Designing a minibinder for 2-keto-4-pentenoate hydratase

A tryptophan in a loop marks this site on 2-keto-4-pentenoate hydratase/2-oxohepta-3-ene-1,7-dioic acid hydratase from Xanthomonadaceae. Nearby on the target lie a lysine-bearing helix and an acidic loop.

Target sequence: MTDIVPAHAPVCLDVQGAADLGDAAFPIRRIYCVGRNFADHAREMGAEVAASKAERGTPVFFLKPADAVVTDGVVPYPPGTEDLHHEVELIVALGTDAPSGILDRVSAESLVLGYGIGLDLTRRDLQAIAKSKGLPWDTGKSFDACAVASPLLLTSELPDIDTLGLSLQVNGELRQQGRFVDWVWDVPDILIELSRLYSLKAGDLIYMGTPAGVAALHPGDHFIAALDGTDLRLQGTVVDRRSNR

Starting binder, 75 residues: QPREMTPEERERLKAFLREWFDEERRTGDYDSPDTDERYAKIGINPDDFSDEDWIEVAYEAYREWRERRARARAQ

This is the structural model for those sequences.
Amino acid sequence: MTDIVPAHAPVCLDVQGAADLGDAAFPIRRIYCVGRNFADHAREMGAEVAASKAERGTPVFFLKPADAVVTDGVVPYPPGTEDLHHEVELIVALGTDAPSGILDRVSAESLVLGYGIGLDLTRRDLQAIAKSKGLPWDTGKSFDACAVASPLLLTSELPDIDTLGLSLQVNGELRQQGRFVDWVWDVPDILIELSRLYSLKAGDLIYMGTPAGVAALHPGDHFIAALDGTDLRLQGTVVDRRSNR
Amino acid sequence: QPREMTPEERERLKAFLREWFDEERRTGDYDSPDTDERYAKIGINPDDFSDEDWIEVAYEAYREWRERRARARAQ
Repeated sequence: MTDIVPAHAPVCLDVQGAADLGDAAFPIRRIYCVGRNFADHAREMGAEVAASKAERGTPVFFLKPADAVVTDGVVPYPPGTEDLHHEVELIVALGTDAPSGILDRVSAESLVLGYGIGLDLTRRDLQAIAKSKGLPWDTGKSFDACAVASPLLLTSELPDIDTLGLSLQVNGELRQQGRFVDWVWDVPDILIELSRLYSLKAGDLIYMGTPAGVAALHPGDHFIAALDGTDLRLQGTVVDRRSNR
Repeated sequence: QPREMTPEERERLKAFLREWFDEERRTGDYDSPDTDERYAKIGINPDDFSDEDWIEVAYEAYREWRERRARARAQ
């Protein structure tokens, strides 16, 4: 049987530290994104009083197209917006299909292959307008080149993720910085909640939410995102869409 | 059936939205859903208006909010 349309190859992420297997690649299947996962005061207040699950509320989930990920450091400024924002986020990569049903923490942890750093690019004007009347956020969050992703580091190559953090510089200015101890929902928490809604599979990415400091990007801007505590960096440039470079 | 927004309603909605955009920027919380209860406090029911008309007013509010911020930073 012949395909009636071309089968497009998936966007793949390089996997660092997998040299023994040659050029290992992670083909992206699906992208889940988490909103509201950093609270400015959660860790300071929660150091003495941990928030219960009921007090945390519900995480906000949205999806991005797997084929809309930039891996080559060249971000075209998207159409239809005057206010493109960066959101630096940890990327969690799943290496195993989840068992059926709702996960527990042990089974959730077992799914994680590795981590990366990325940008959850947002057409902020479109998102704000959609939110004002409870309309879908897709045009604000889900568009061509709407995500940036680094190569992945395997879990075996990292200290405990909770001891790490992330940062973003734009044109040499620190814009965002956060520590993963300040997450409202940690990685197993998010995977458990996603398992109530989706069948999680190898090839899935989760963008774990962004700290304070989101702001506009403009054509010509240079960004450097870092997984702090490691050598992992994600660099890129926003280019004018007329040049399409 | 949707109706037209009066000039007074338009200005109330835009003022509310500009304050909401300021709040989002201050807190960093761009992902919380809005609620009808907050609109009721300014005498606005979103269901009275078409999505098209609402989106147009919301775009105006966003542009005005950005312009006000740009002028404030220039001073």

All structures and binding outcomes here are computed predictions, not measured results. Each variant is made from and compared with the best design so far, called the template.

Variant 1. What happens with Y59M, in the binder's third helix? Result: binding is expected to be about the same, and the template stays. Tyr59 rests against target Ile129, and methionine keeps that contact while also reaching Asp125. The binder shifts, its Arg63 gaining a salt bridge to target Glu82 and its Tyr30 trading target Arg124 and Val214 for Trp137. These gains and losses may cancel.

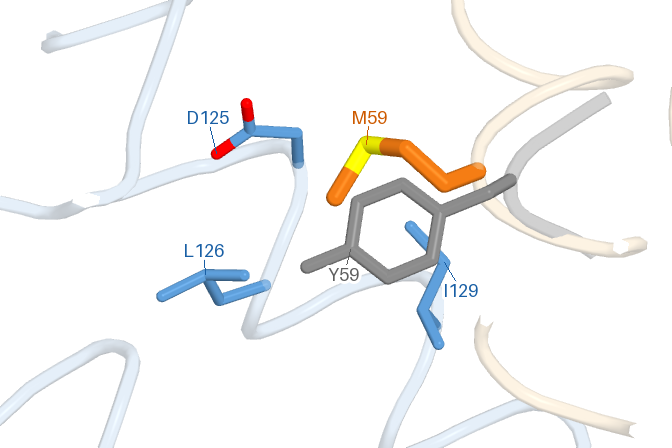
Y59M is shown with the old side chain in gray, the new one in orange, and target Asp125, Leu126 and Ile129 in blue. Throughout, dashed lines are the polar contacts of just the one model drawn; the discussion ignores those that don't recur across predictions.

Variant 2. How does W54Q, earlier in the same helix, fare? Result: the variant is expected to be a much weaker binder and is dropped. Trp54 hydrogen-bonds to target Ser132 and lies against both it and Lys133. Glutamine hydrogen-bonds to Lys133 but leaves Ser132, and binder Pro46 and Ser32 lose backbone hydrogen bonds to the target. The broad indole ring probably supports the surrounding fit in a way a slender amide cannot.

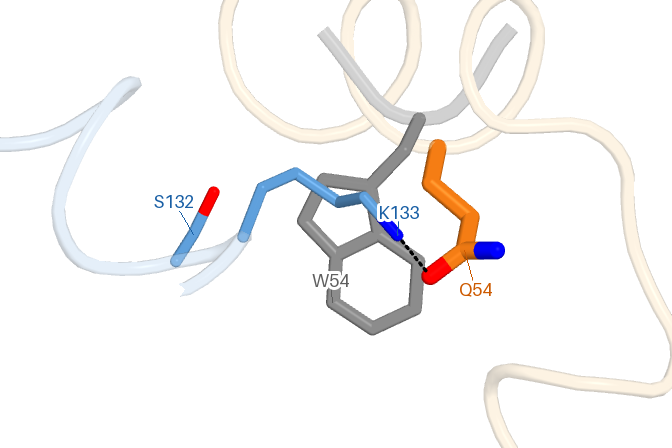
W54Q is shown beside target Ser132 and Lys133.

Variant 3. What does Y62S, also in the third helix, do? Result: by the model, it makes binding less likely and is not kept. Tyr62 hydrogen-bonds to target Asp83 and also meets Arg124, Asp125 and Ala128. Serine, apparently too short to span the gap, only grazes Asp125. Binder Arg66 also loses its salt bridge and hydrogen bond to target Glu82.

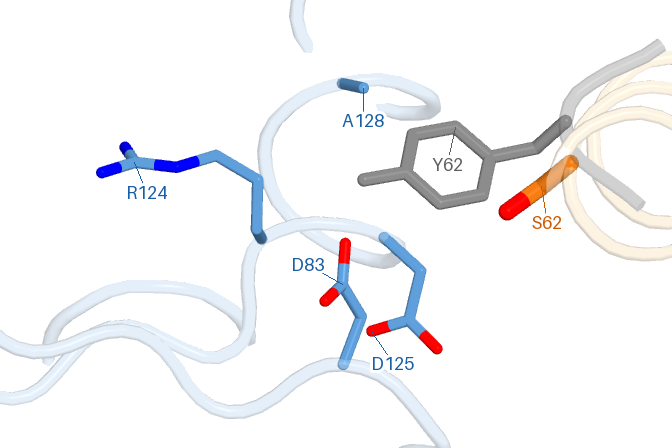
Y62S is shown with target Asp83, Arg124, Asp125 and Ala128.

Variant 4. What if the replacement is Y62Q? Result: predicted binding is essentially unchanged, and the template keeps tyrosine. Glutamine gives up target Asp83 but hydrogen-bonds to the backbone of Asp125 and touches Ile129. New salt bridges join binder Arg25 to target Asp83 and binder Arg66 to target Asp125, plausibly helping to make up for the missing ring.

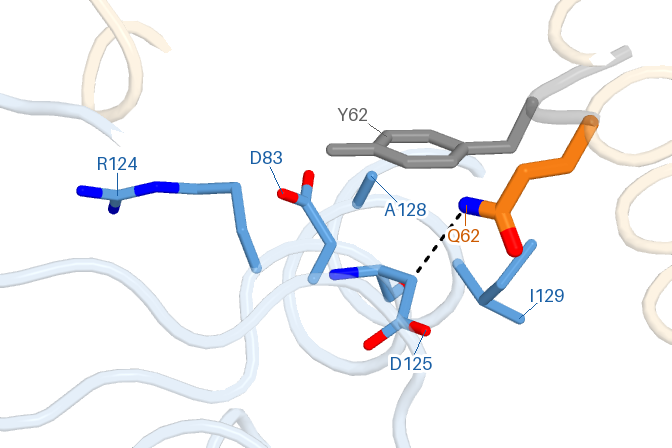
Y62Q is shown with target Asp83, Arg124, Asp125, Ala128 and Ile129.

Variant 5. What follows from W20F/T35P, in the first helix and the loop after it? Result: this is expected to be a stronger binder, and it becomes the template. Phe20 settles against target Lys131, which the bulkier tryptophan only brushes. Pro35 lightly touches target Lys131 and Ser132, where threonine has no lasting contact, and its ring may stiffen the loop. Binder Thr27 and Asp34 also gain contacts with target Met45 and Gly134, respectively. Because the replacements come together, neither can take the credit alone.

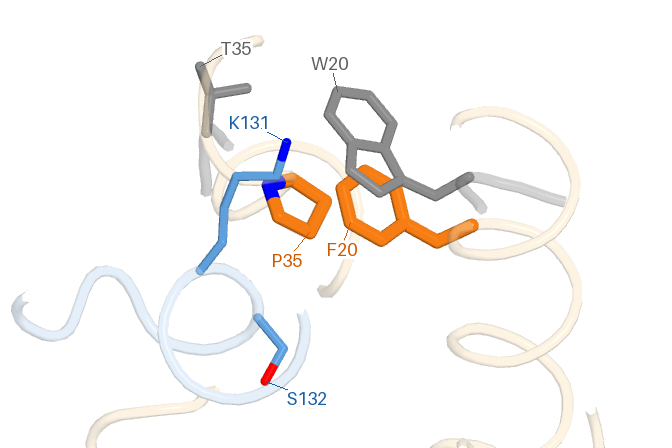
W20F/T35P is shown near target Lys131 and Ser132.

Variant 6. How does F21D/A58Q, in the first and third helices, compare? Result: the model finds it far less likely to bind, and it is discarded. In the template, Phe21 covers target Ala128 and Ala58 sits against target Ile129. The variant cannot be placed reliably, so its contacts are unknown. Burying polar groups on this nonpolar patch is probably costly, though the two effects cannot be separated.

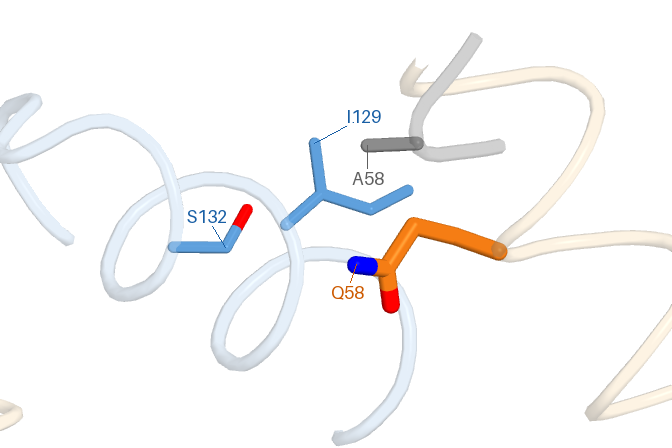
A58Q is shown with target Ile129 and Ser132.

Variant 7. What is the effect of Y39L, in the second helix? Result: a weaker binder is expected, so Tyr39 stays. The tyrosine hydrogen-bonds to the backbone of target Ser132, whereas leucine has no hydroxyl and hardly reaches that residue. The backbone bond from binder Pro46 to target Lys133 also disappears, suggesting a looser hold on the end of the target helix.

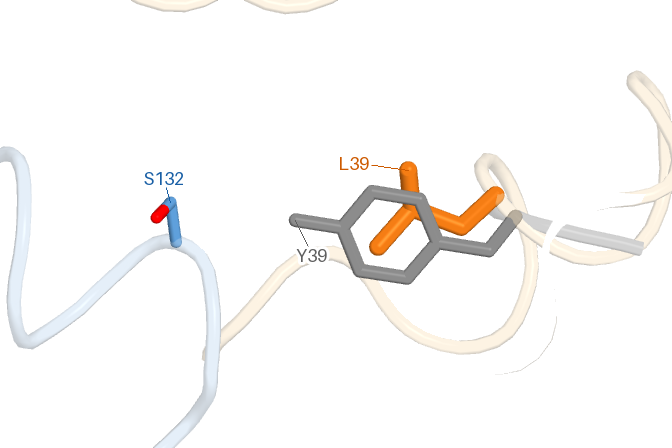
Y39L is shown beside target Ser132.

Variant 8. What about D51I, near the start of the third helix? Result: binding becomes less likely, by the model, and the template stands. Asp51 forms a salt bridge with target Lys133 and touches Leu135. Isoleucine keeps only the Leu135 contact, and binder Phe49 loses its backbone bond to the lysine. The negative charge seems to matter more here than added nonpolar surface.

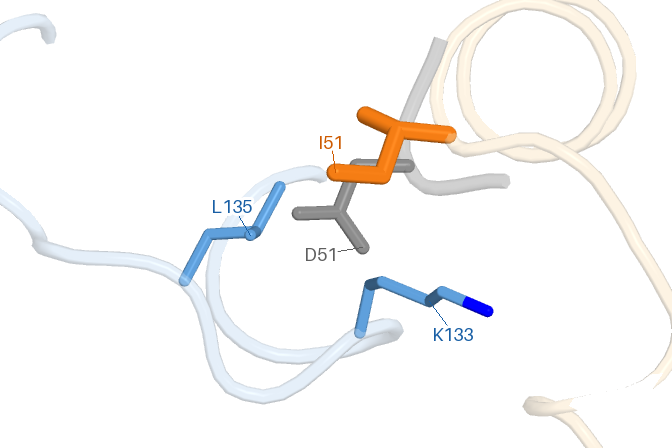
D51I is shown with target Lys133 and Leu135.

Variant 9. How does Y62K fare? Result: it is expected to give a weaker binder and is set aside. Lysine touches target Asp125 but loses the hydrogen bond to Asp83 and the contact with Ala128, and it forms no salt bridge with either acid. Tyrosine and glutamine both hydrogen-bond to the target from this position while serine and lysine do not, which may explain the pattern.

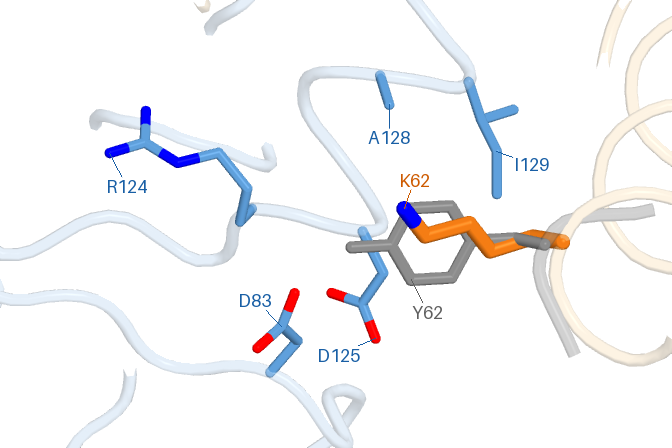
Y62K is shown among target Asp83, Arg124, Asp125, Ala128 and Ile129.

Variant 10. What does F20N/W54R do? Result: a much weaker binder is expected, and neither replacement is kept. Asn20 lacks the phenylalanine's contact with target Lys131. Arg54 hydrogen-bonds to the backbone of target Ser132 but brings a positive charge close to Lys133. Repulsion and lost aromatic packing could both contribute, the latter in keeping with W54Q, but each replacement's share is unknown.

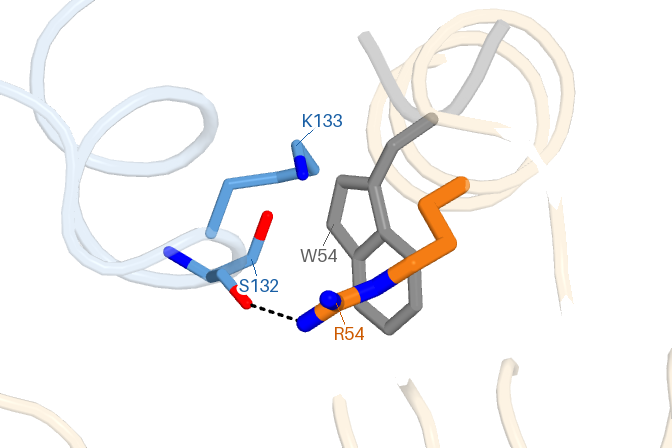
W54R is shown beside target Ser132 and Lys133.

Variant 11. What happens with E24A, in the first helix? Result: the variant is less likely to bind, by the model, so Glu24 remains. Glutamate makes a salt bridge with target Lys131, while the short, uncharged alanine has no stable contact with the target. Losing that charge pair is the likeliest cause.

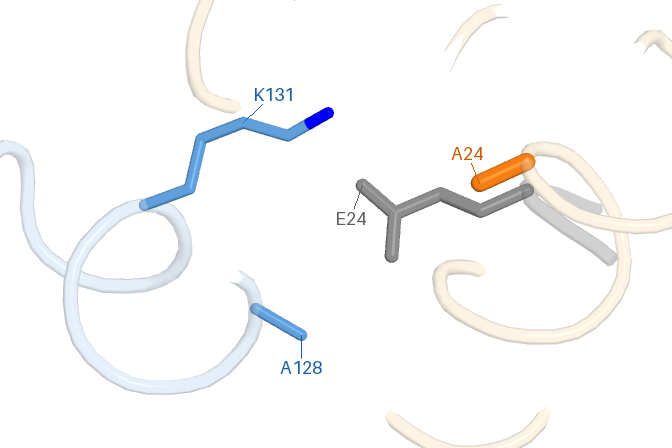
E24A is shown with target Ala128 and Lys131.

Variant 12. How does S32G, in the loop after the first helix, compare? Result: it is expected to be a stronger binder and becomes the template, with W20F/T35P retained. Glycine keeps the backbone hydrogen bond to target Lys131 but gives up serine's side-chain bond to it. Binder Phe20 also loses contact with that lysine, and binder Asp34 with target Gly134. The contacts do not explain the gain, though glycine's backbone freedom may ease strain in the loop.

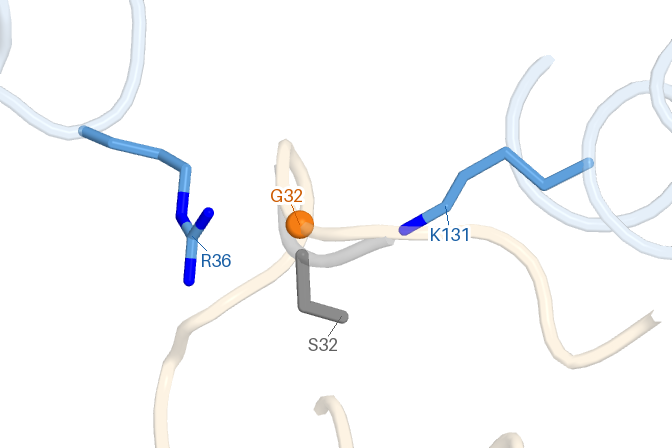
S32G is shown with target Arg36 and Lys131.

Variant 13. What follows from R66K, late in the third helix? Result: the model finds binding about equally likely, and the template keeps arginine. Lysine preserves the hydrogen bond to the backbone of target Glu82, but loses the salt bridge to that residue and the contact with Asp83. Those lost interactions appear to add little.

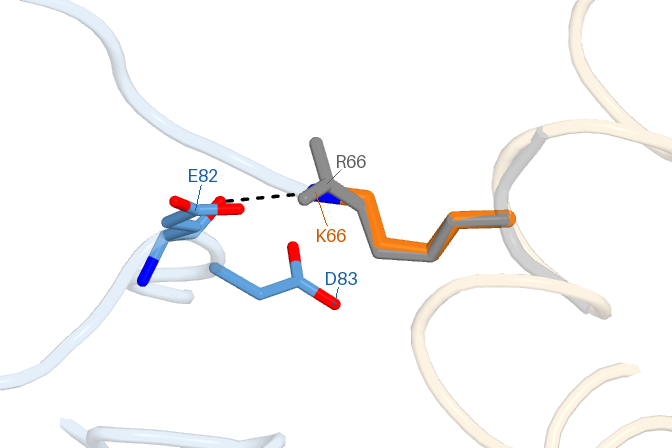
R66K is shown beside target Glu82 and Asp83.

Variant 14. What if a loop replacement joins it, in D31I/R66K? Result: this variant is far less likely to bind, by the model, and is dropped. Asp31 nestles against target Gly35, Arg36 and Trp137 and hydrogen-bonds to Gln127, despite the like charge of nearby Glu87. Isoleucine meets target Arg36, Val60 and Trp137, but both its position and binder Tyr30 lose their bonds to Gln127. Binder Lys66 behaves as before, which points to D31I as the probable cause.

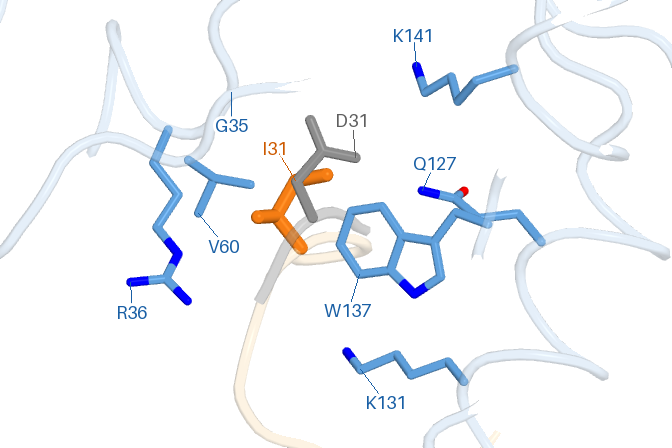
D31I is shown with target Gly35, Arg36, Val60, Gln127, Lys131, Trp137 and Lys141.

Variant 15. What does D31I do alone? Result: a much weaker binder is expected, and the template stands. Here isoleucine holds none of the aspartate's contacts, and binder Tyr30 loses target Arg124 and its backbone bond to Gln127. D31I is thus enough for a large predicted loss. Its contacts differ between the two variants, but both lose the bonds to target Gln127, suggesting that these anchor the loop.

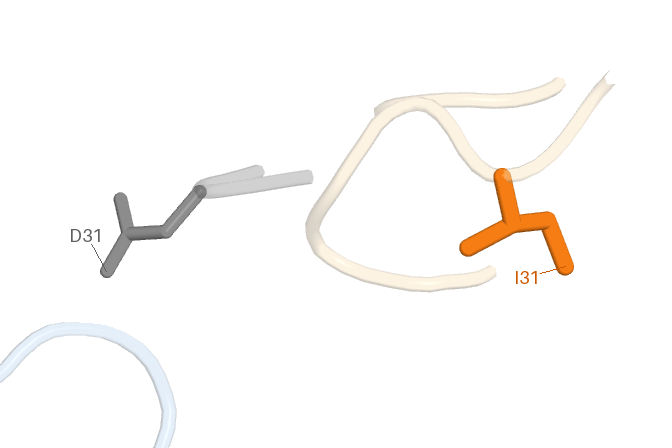
D31I is shown with the old binder laid onto the new pose and no target residue near enough to draw.

The best design overall is variant 12, carrying W20F/S32G/T35P. It is expected to be a much stronger binder than the starting design, and its interface is predicted with confidence.

Final sequence: QPREMTPEERERLKAFLREFFDEERRTGDYDGPDPDERYAKIGINPDDFSDEDWIEVAYEAYREWRERRARARAQ

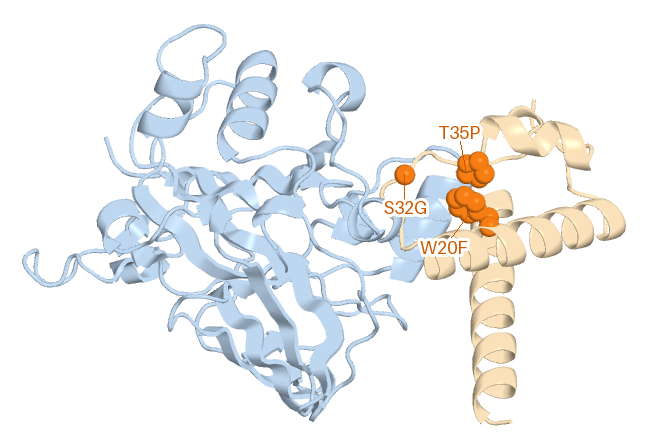
The whole final complex is shown with the target in pale blue, the binder in pale orange, and the W20F/S32G/T35P side chains as orange spheres.

The predictions favor a binder that surrounds the target helix from Arg124 to Lys133. On the binder, this means acids at 24 and 51 for target Lys131 and Lys133, Trp54 and Tyr39 for hydrogen bonds to target Ser132, and nonpolar side chains at 21 and 58, tested only together, for target Ala128 and Ile129. The binder's loop does best with Asp31 bonded to target Gln127 and glycine at 32, while Phe20 and Pro35 are favored as a pair. Binder position 62 suits a hydrogen-bonding tyrosine or glutamine, 59 accepts tyrosine or methionine, and 66 accepts arginine or lysine. The predictions disfavor swapping the acids at 24, 31 or 51 for nonpolar residues, putting leucine at 39 or serine or lysine at 62, crowding the nonpolar patch with polar groups, and exchanging Trp54 for a flexible polar side chain.